# Antibody mutations against a Streptomyces nitroreductase/quinone reductase family protein

The target was a nitroreductase/quinone reductase family protein from an unclassified Streptomyces.

Target sequence: MTSSIEEIITRFRANGGEVGGPFAGKHILLLHTVGRRSGQPLVNPLLYLTEGEALVVAGVNGGAEHDPQWVADLVAAGRATVELPDRQVVVRPYVLRGGDEYDRLYVRLLEYWSDLRAYSARAPRTIPIIKLERLAPAGCRVA

Starting antibody Fv, numbered sequentially along each chain: VH: QVQLVQSGAEVKKPGSSVKVSCKVSGGSIRSYLINWVRQAPGQGLEWMGRIAPIVGIANYAQKFQGRVTITADESTSTAYMELSSLRSEDTAVYYCARNDLPFALDIWGQGTMVTVSS VL: DIQMTQSPSSLSASVGDRVTITCQASQDIYTNLNWYQHKPGKAPNLLISDATSLQTGVPSRFSGSGSGTHFTFTISSLQPEDIATYYCQHLNRRRPPTFGQGTKLEIK

Folding the sequences together gives this model.
């Protein structure tokens, strides 16, 4: 019954960013990462919200014991490309695992996506929140 | 190595239909959006539409809405473009093209000449 | 729909010349701009994606720049094999893809 990751990515690309199902009415981005051991390119569909110029995502992994692999892959790379329905942007990750900013963003994510409460309760870890800050295109130097 | 191989040239009468095939070799059609683009003699490139085979979603340019049907057969890794109610203005080379990069058509078929004449 | 306007419609240049073609979008398209080379009797060939990204195997004499609504394609030193028509193209997931009208490049 659940669509595969490949089907979700294809729906995103064919349908102007709308993927349907459990993501109906939600904003989705495709995070492009490289497996840190395999070197293989990966595409990760993620719910997000916008704060200023940043895109905010969470490493939910269905409330599983461990973070999703893309979190570690993203941190190891230090940057990634985000595919939005109408453009792509290069981003730098800032991982939050607690503190005042984490708490504030968690509340915003929960208001946007209430299922996060159940996943947080299930997970034997703090769900990381990642701020994706936009950078200039590849080949430009930014501070 | 992925290649897009199109069906051969066709000569058609006005009022008829044409169906051009585009076979993906060296890979599966599942992972791509297949686009159709044409070029009439002395004219530029014109996007007609596309299909996402794995989910069966097709989109069409407004100009061709109602005359074009784009389909895919996953079992044969082949996409099809059918254009109905042909007129002499539909004489063109028809290309299929893969969209596997986020926002570009990276691999193109060799083209299919369709001539509409009385 | 987003209109793409290329300039010039045709041009003639000598081998070794620097060639510049411009493309203007009717709306902000960020960097969603591609450049294709189309030689008679052949399929179009993607040269540049995302305004500036050179495709694998494309000679370094080709380059692209720009963002927003104004884009530039450059051949730094024209070669005889560069005779073609060049097209800019907008493509994203929400708007129909559109091509510029093309620029026919000839060599004197």
């Amino acid at each position: 019954m659940t669509s595969s990751i490949e089907e979700i990515i294809t729906r995103f690309r064919a349908n102007g960013g709308e993927v349907g199902g459990p993501f109906a009415g939600k904003h989705i981005l495709l995070l492009h990462t490289v497996g840190r051991r395999s070197g293989q390119p990966l595409v990760n569909p993620l719910l997000y919200l916008t704060e200023g110029e940043a895109l905010v995502v969470a490493g939910v992994n269905g409330g599983a014991e461990h973070d999703p692999q893309w979190v570690a892959d993203l941190v190891a790379a230090g940057r990634a490309t985000v595919e939005l329905p109408d453009r792509q942007v290069v981003v730098r990750p800032y991982v939050l695992r607690g503190g005042d900013e984490y708490d504030r963003l968690y509340v915003r994510l929960l208001e946007y996506w209430s299922d996060l409460r159940a996943y947080s309760a299930r997970a034997p870890r703090t769900i990381p929140i990642i701020k994706l800050e936009r950078l200039a295109p590849a080949g430009c130097r930014v501070a | 190595q992925v290649q897009l191989v199109q069906s051969g040239a066709e000569v058609k009468k006005p009022g008829s239909s044409v169906k051009v095939s585009c076979k993906v070799s060296g890979g599966s059609i599942r992972s791509y959006l297949i686009n159709w683009v044409r070029q009439a003699p002395g004219q530029g490139l014109e996007w007609m539409g596309r299909i996402a085979p794995i989910v069966g979603i097709a989109n069409y340019a407004q100009k061709f809405q109602g005359r074009v049907t784009i389909t895919a057969d996953e079992s044969t890794s082949t996409a099809y473009m059918e254009l109905s109610s042909l007129r002499s203005e539909d004489t063109a080379v028809y290309y299929c093209a893969r969209n596997d990069l986020p926002f570009a058509l990276d691999i193109w078929g060799q083209g299919t000449m369709v001539t509409v004449s009385s | 729909d987003i209109q793409m306007t290329q300039s010039p419609s045709s041009l003639s240049a000598s081998v070794g010349d620097r060639v510049t073609i411009t493309c203007q979008a009717s709306q902000d398209i960020y960097t969603n701009l591609n450049w294709y080379q189309h030689k008679p009797g052949k399929a179009p060939n993607l040269l540049i994606s995302d305004a500036t990204s050179l495709q694998t195997g494309v000679p370094s004499r080709f380059s692209g720049s720009g963002s927003g609504t104004h884009f530039t394609f450059t051949i730094s030193s024209l070669q005889p094999e560069d005779i073609a028509t060049y097209y800019c193209q907008h493509l994203n997931r929400r708007r129909p893809p559109t091509f510029g009208q093309g620029t026919k490049l000839e060599i004197k």

All structures and effects on binding described here were predicted by computation, not measured.

## Heavy N99R

Heavy N99R was predicted to diminish binding sharply. The asparagine, in CDR-H3, had made no stable contact with the target, yet arginine in its place left the complex without a reliable pose. The long, positive side chain may have been hard to accommodate near target R13. The starting sequence remained the working design.

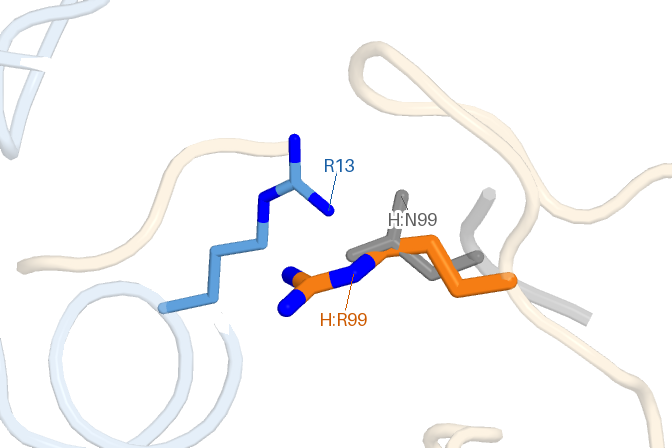
Heavy N99R beside target R13, with the old side chain gray, the new one orange and target residues blue. In every panel, a dashed line is a polar contact in that particular model; the discussion ignores those that don't recur across predictions.

## Heavy V55E + light D50L

Heavy V55E + light D50L was also predicted to diminish binding greatly, and was discarded. Heavy V55, in CDR-H2, had packed against E7 and R11 on a target helix, while light D50, in CDR-L2, had grazed target Q88. No dependable pose emerged. Glutamate might have been repelled by target E7, but either mutation could have been responsible.

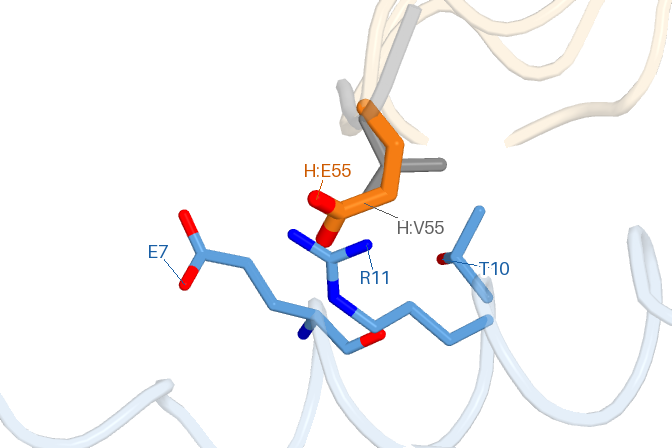
Heavy V55E laid onto the earlier pose, with target E7, T10 and R11.

## Heavy V55W

Heavy V55W brought a steep predicted decline in binding and was dropped. The variant could not be placed on the target with confidence. Tryptophan is hydrophobic like valine but much larger, so the space beside target E7 and R11 probably favored a compact side chain.

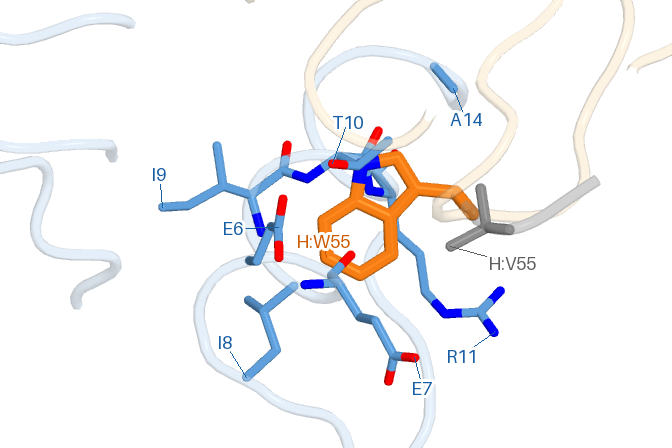
Heavy V55W laid onto the earlier pose, with target residues including E7, T10, R11 and A14.

## Heavy I54F

With heavy I54F, predicted binding was again much diminished, and isoleucine stayed. It had rested on target E6, E7 and T10, along the same helix. Phenylalanine yielded no trustworthy pose, perhaps because its rigid ring could not fit that surface.

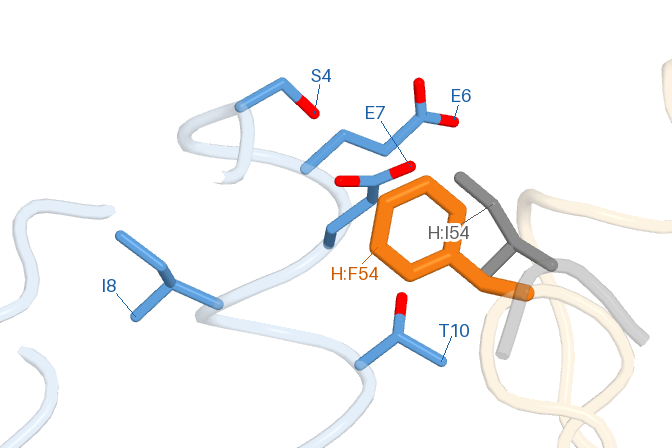
Heavy I54F laid onto the earlier pose, with target residues including E6, E7 and T10.

## Heavy S31Y + heavy F103R

Heavy S31Y + heavy F103R was predicted to diminish binding severely and was set aside. Heavy S31, in CDR-H1, had hydrogen-bonded to target E6, and heavy F103, in CDR-H3, had packed against target E83, R87 and Q88. The variant had no reliable pose. Tyrosine may have crowded the helix, or arginine may have been repelled by target R87.

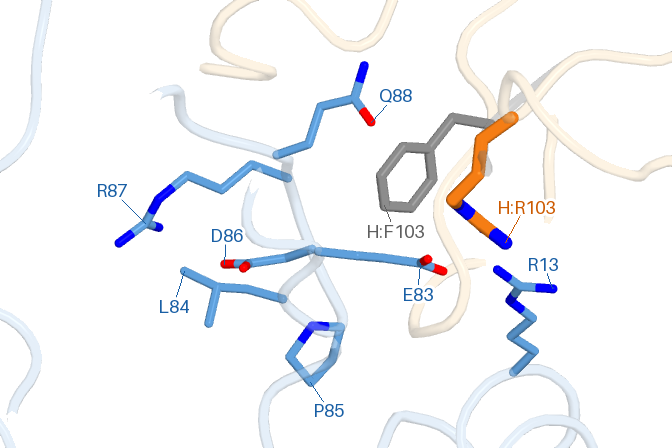
Heavy F103R laid onto the earlier pose, with target residues including E83, R87 and Q88.

## Heavy I54L

Heavy I54L was predicted to boost binding greatly and became the working design. Leucine packed against target E6, E7 and T10, just as isoleucine had, so the contacts alone did not explain the gain. Leucine branches one carbon farther from the backbone, which may have improved the fit without the bulk of phenylalanine.

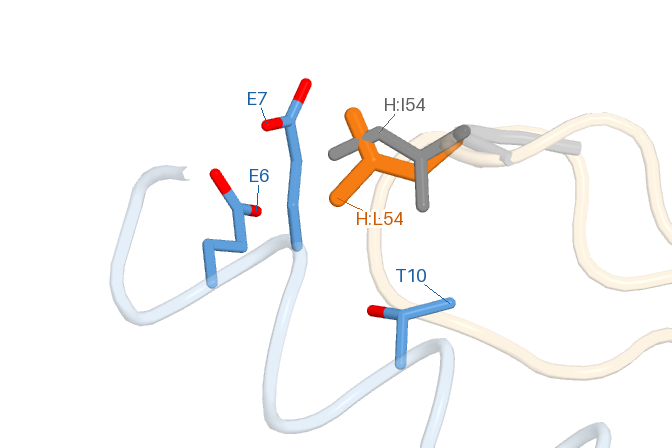
Heavy I54L with target E6, E7 and T10.

## Heavy N99R + heavy L101N

Heavy N99R + heavy L101N greatly diminished predicted binding and was not kept. Neither original CDR-H3 residue had a stable target contact. The arginine only brushed target R13, and the new asparagine brushed target R13, H32 and Q88.

Light R93 gained packing on target F12 and E83. However, heavy L33 lost its packing on target R13, heavy I57 lost target A14, and light D50 lost a hydrogen bond to target Q88. The new side chains seemed to unsettle the interface while adding little themselves.

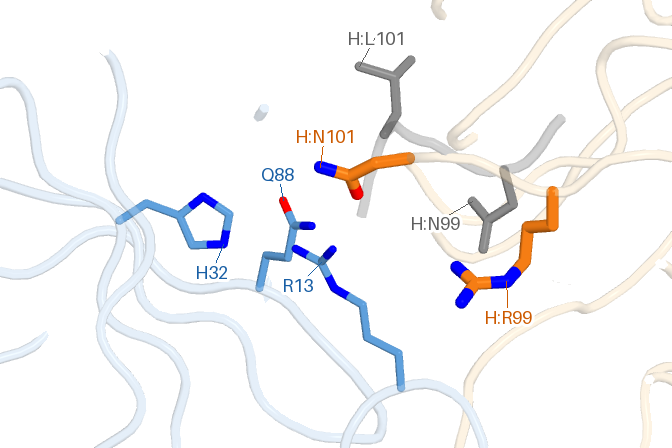
Heavy L101N + heavy N99R with target R13, H32 and Q88.

## Heavy P102V

Predicted binding diminished with heavy P102V, so the working design kept its proline. That CDR-H3 residue had packed on target Q88, whereas valine made no lasting contact. The hydrogen bond from light D50 to target Q88 also disappeared, suggesting that proline had helped organize this part of the interface.

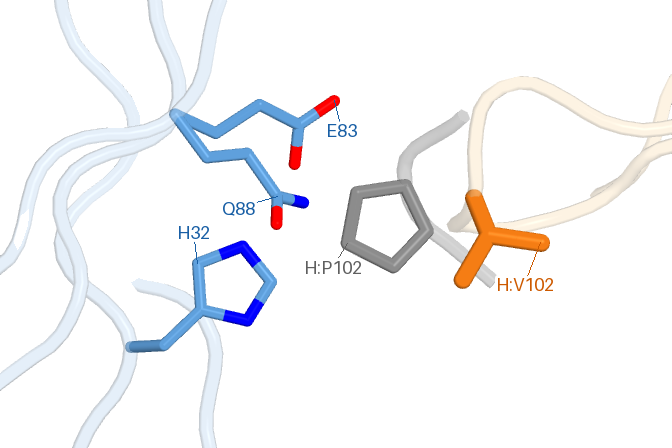
Heavy P102V with target H32, E83 and Q88.

## Heavy A52Y + heavy F103D + light N32M

A large predicted loss of binding followed heavy A52Y + heavy F103D + light N32M, which was rejected. Heavy A52 had lightly touched target T10 and A14, heavy F103 had packed on target E83, R87 and Q88, and light N32 had hydrogen-bonded to the backbone of target D86.

No convincing pose remained. Tyrosine added bulk near the helix, aspartate brought negative charge near target E83, and methionine lacked asparagine's hydrogen-bonding amide. Any of these could have mattered.

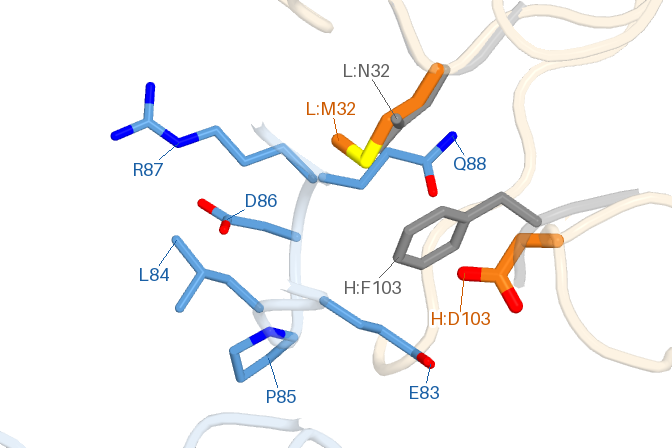
Heavy F103D + light N32M laid onto the earlier pose, with target residues including E83, D86, R87 and Q88.

## Heavy N99R + heavy P102V + light R93N

Heavy N99R + heavy P102V + light R93N was predicted to boost binding, and all three mutations entered the working design. Light R93, in CDR-L3, had formed a salt bridge with target E83 while lying close to the like charge of target R13. Now heavy R99 made that salt bridge and packed against target R13.

Light N93 kept the packing on target R13 and P85 and the backbone hydrogen bond with P85. It added packing on target F12 and hydrogen bonds to target E83 and the backbones of G16 and L84. Light R94 traded its contacts with target G16 for a backbone hydrogen bond with P85. As before, heavy V102 made no stable contact, and light D50 lost its bond to target Q88.

Heavy N99R had fared poorly whenever light R93 was present, which suggested that the site accommodated only one binder arginine. No variant isolated light R93N, however, so the gain belonged to the combination.

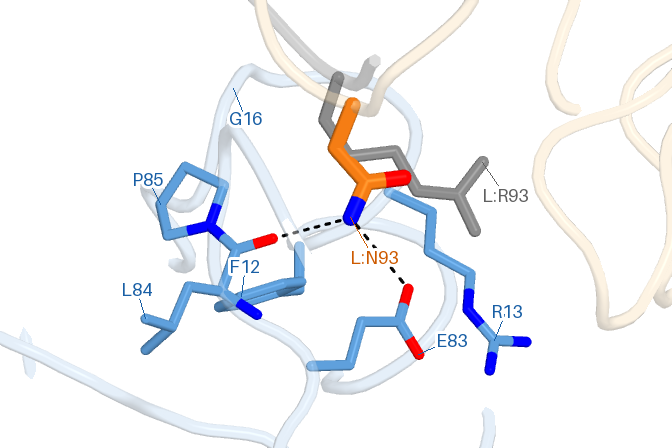
Light R93N with target F12, R13, G16, E83, L84 and P85.

## Heavy R50I + heavy R99Y + heavy D100E

Heavy R50I + heavy R99Y + heavy D100E was predicted to diminish binding substantially and went no further. Isoleucine lost the slight contact heavy R50 had with target R13 and A14. Tyrosine gave up the salt bridge and merely grazed target R13 and E83. Heavy E100 made a backbone hydrogen bond to target R13, which aspartate had only brushed.

The pose shifted, breaking hydrogen bonds from light N92 to target D86 and from light N93 to target E83 and L84. Losing the salt bridge plausibly contributed, although its effect was not separated from the others.

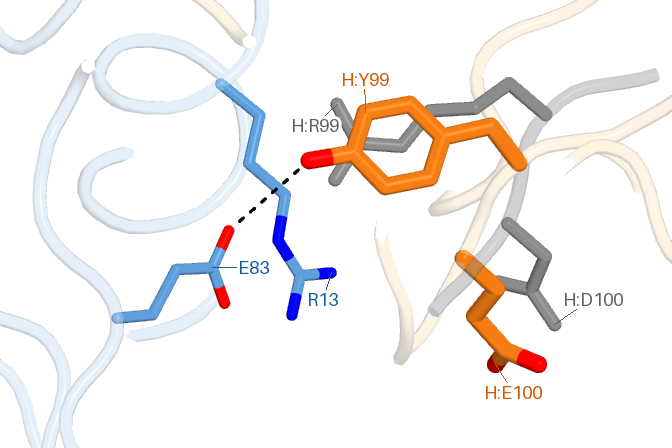
Heavy R99Y + heavy D100E with target R13 and E83.

## Heavy L54K + heavy N59W + light T31H

Binding was predicted to diminish with heavy L54K + heavy N59W + light T31H, leaving the working design unchanged. Lysine kept leucine's packing partners and added a salt bridge with target E6. Heavy W59 lost asparagine's faint contact with target A14, and neither residue at light position 31 engaged the target.

Heavy R50 gained a hydrogen bond to the backbone of target R13, while heavy L33 lost its packing on target A14. These contacts did not clearly explain the decline, but an added salt bridge evidently did not guarantee improvement.

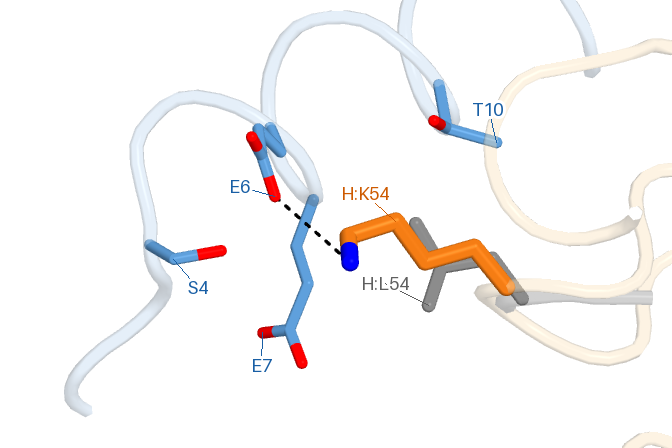
Heavy L54K with target S4, E6, E7 and T10.

## Light N92R

Light N92R alone was predicted to diminish binding sharply and was abandoned. Asparagine had packed on target D86 and hydrogen-bonded to its backbone. Arginine kept only the packing and formed no salt bridge, while neighboring light N93 lost its backbone hydrogen bond with target G16. This target loop apparently needed a short, well-placed amide more than an opposite charge.

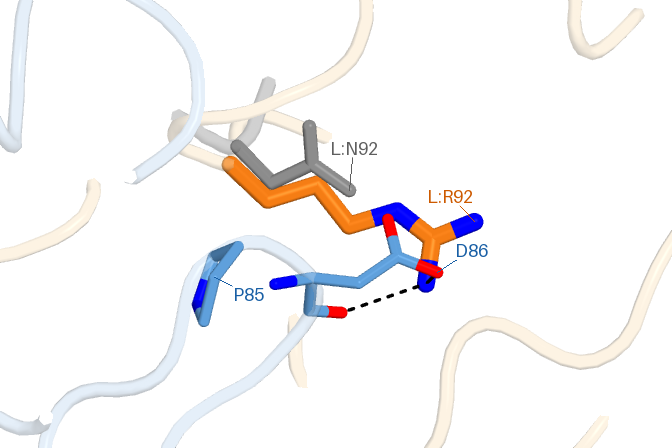
Light N92R with target P85 and D86.

## Heavy D100G + heavy L101N

Heavy D100G + heavy L101N boosted predicted binding and was carried forward. Both original residues had only skimmed target R13. Glycine now hydrogen-bonded to it through the backbone, and asparagine also hydrogen-bonded to it. Light D50 regained its hydrogen bond to target Q88 and packed against it.

Glycine's flexibility may have helped CDR-H3 settle around target R13. The individual contributions were unresolved, and heavy L101N had earlier appeared in an unfavorable variant with different neighbors.

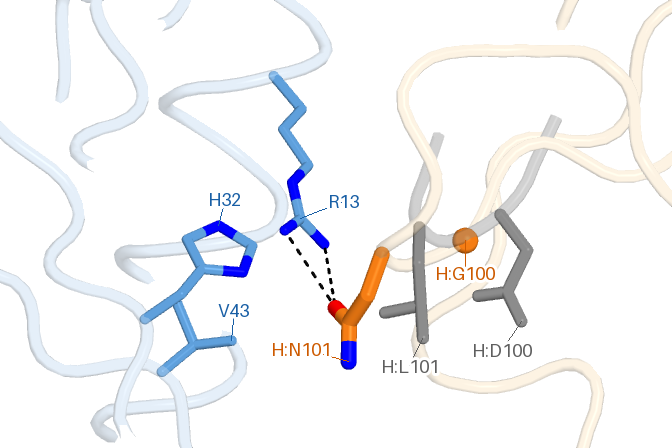
Heavy L101N + heavy D100G with target R13, H32 and V43.

## The final design

The best design combined heavy I54L + N99R + D100G + L101N + P102V with light R93N. It was predicted to bind far better than the starting antibody, with a confidently modelled interface.

Final sequence: VH: QVQLVQSGAEVKKPGSSVKVSCKVSGGSIRSYLINWVRQAPGQGLEWMGRIAPLVGIANYAQKFQGRVTITADESTSTAYMELSSLRSEDTAVYYCARRGNVFALDIWGQGTMVTVSS VL: DIQMTQSPSSLSASVGDRVTITCQASQDIYTNLNWYQHKPGKAPNLLISDATSLQTGVPSRFSGSGSGTHFTFTISSLQPEDIATYYCQHLNNRRPPTFGQGTKLEIK

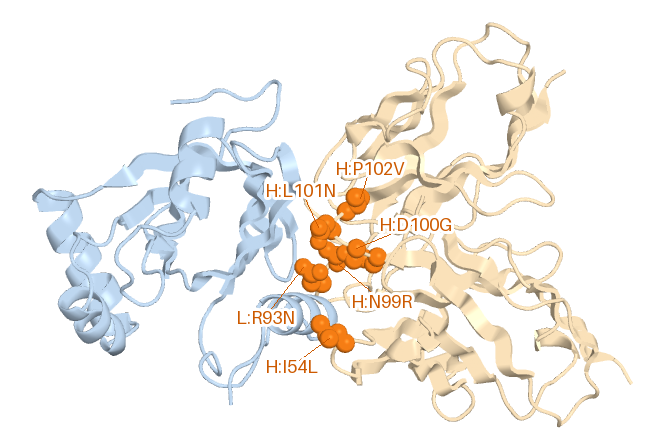
The final complex, with the target pale blue, the binder pale orange and side chains that differ from the start as orange spheres.

## What the target wanted from a binder

Along the target helix from E6 to A14, the predictions favored aliphatic packing from heavy L33, L54, V55 and I57, with heavy R30 pairing with target E6. Leucine was preferred at heavy position 54, and aromatic rings at heavy 54 or 55 were strongly disfavored.

Around target R13 and E83, they favored a single arginine, heavy R99, accompanied by small hydrogen-bonding partners in heavy G100, heavy N101 and light N93. Arginines at both heavy 99 and light 93 were a combination to avoid. Heavy V102 was carried along without evidence of a benefit of its own.

At target P85 to Q88, the favored design used heavy F103 and light Y30 for aromatic packing, light D50 to bond with Q88, and light R94 to bond with the P85 backbone. Light N32 and N92 supplied amides for the backbone of target D86. The predictions argued against arginine at light 92 and, less conclusively because other mutations came with it, against charge at heavy 103.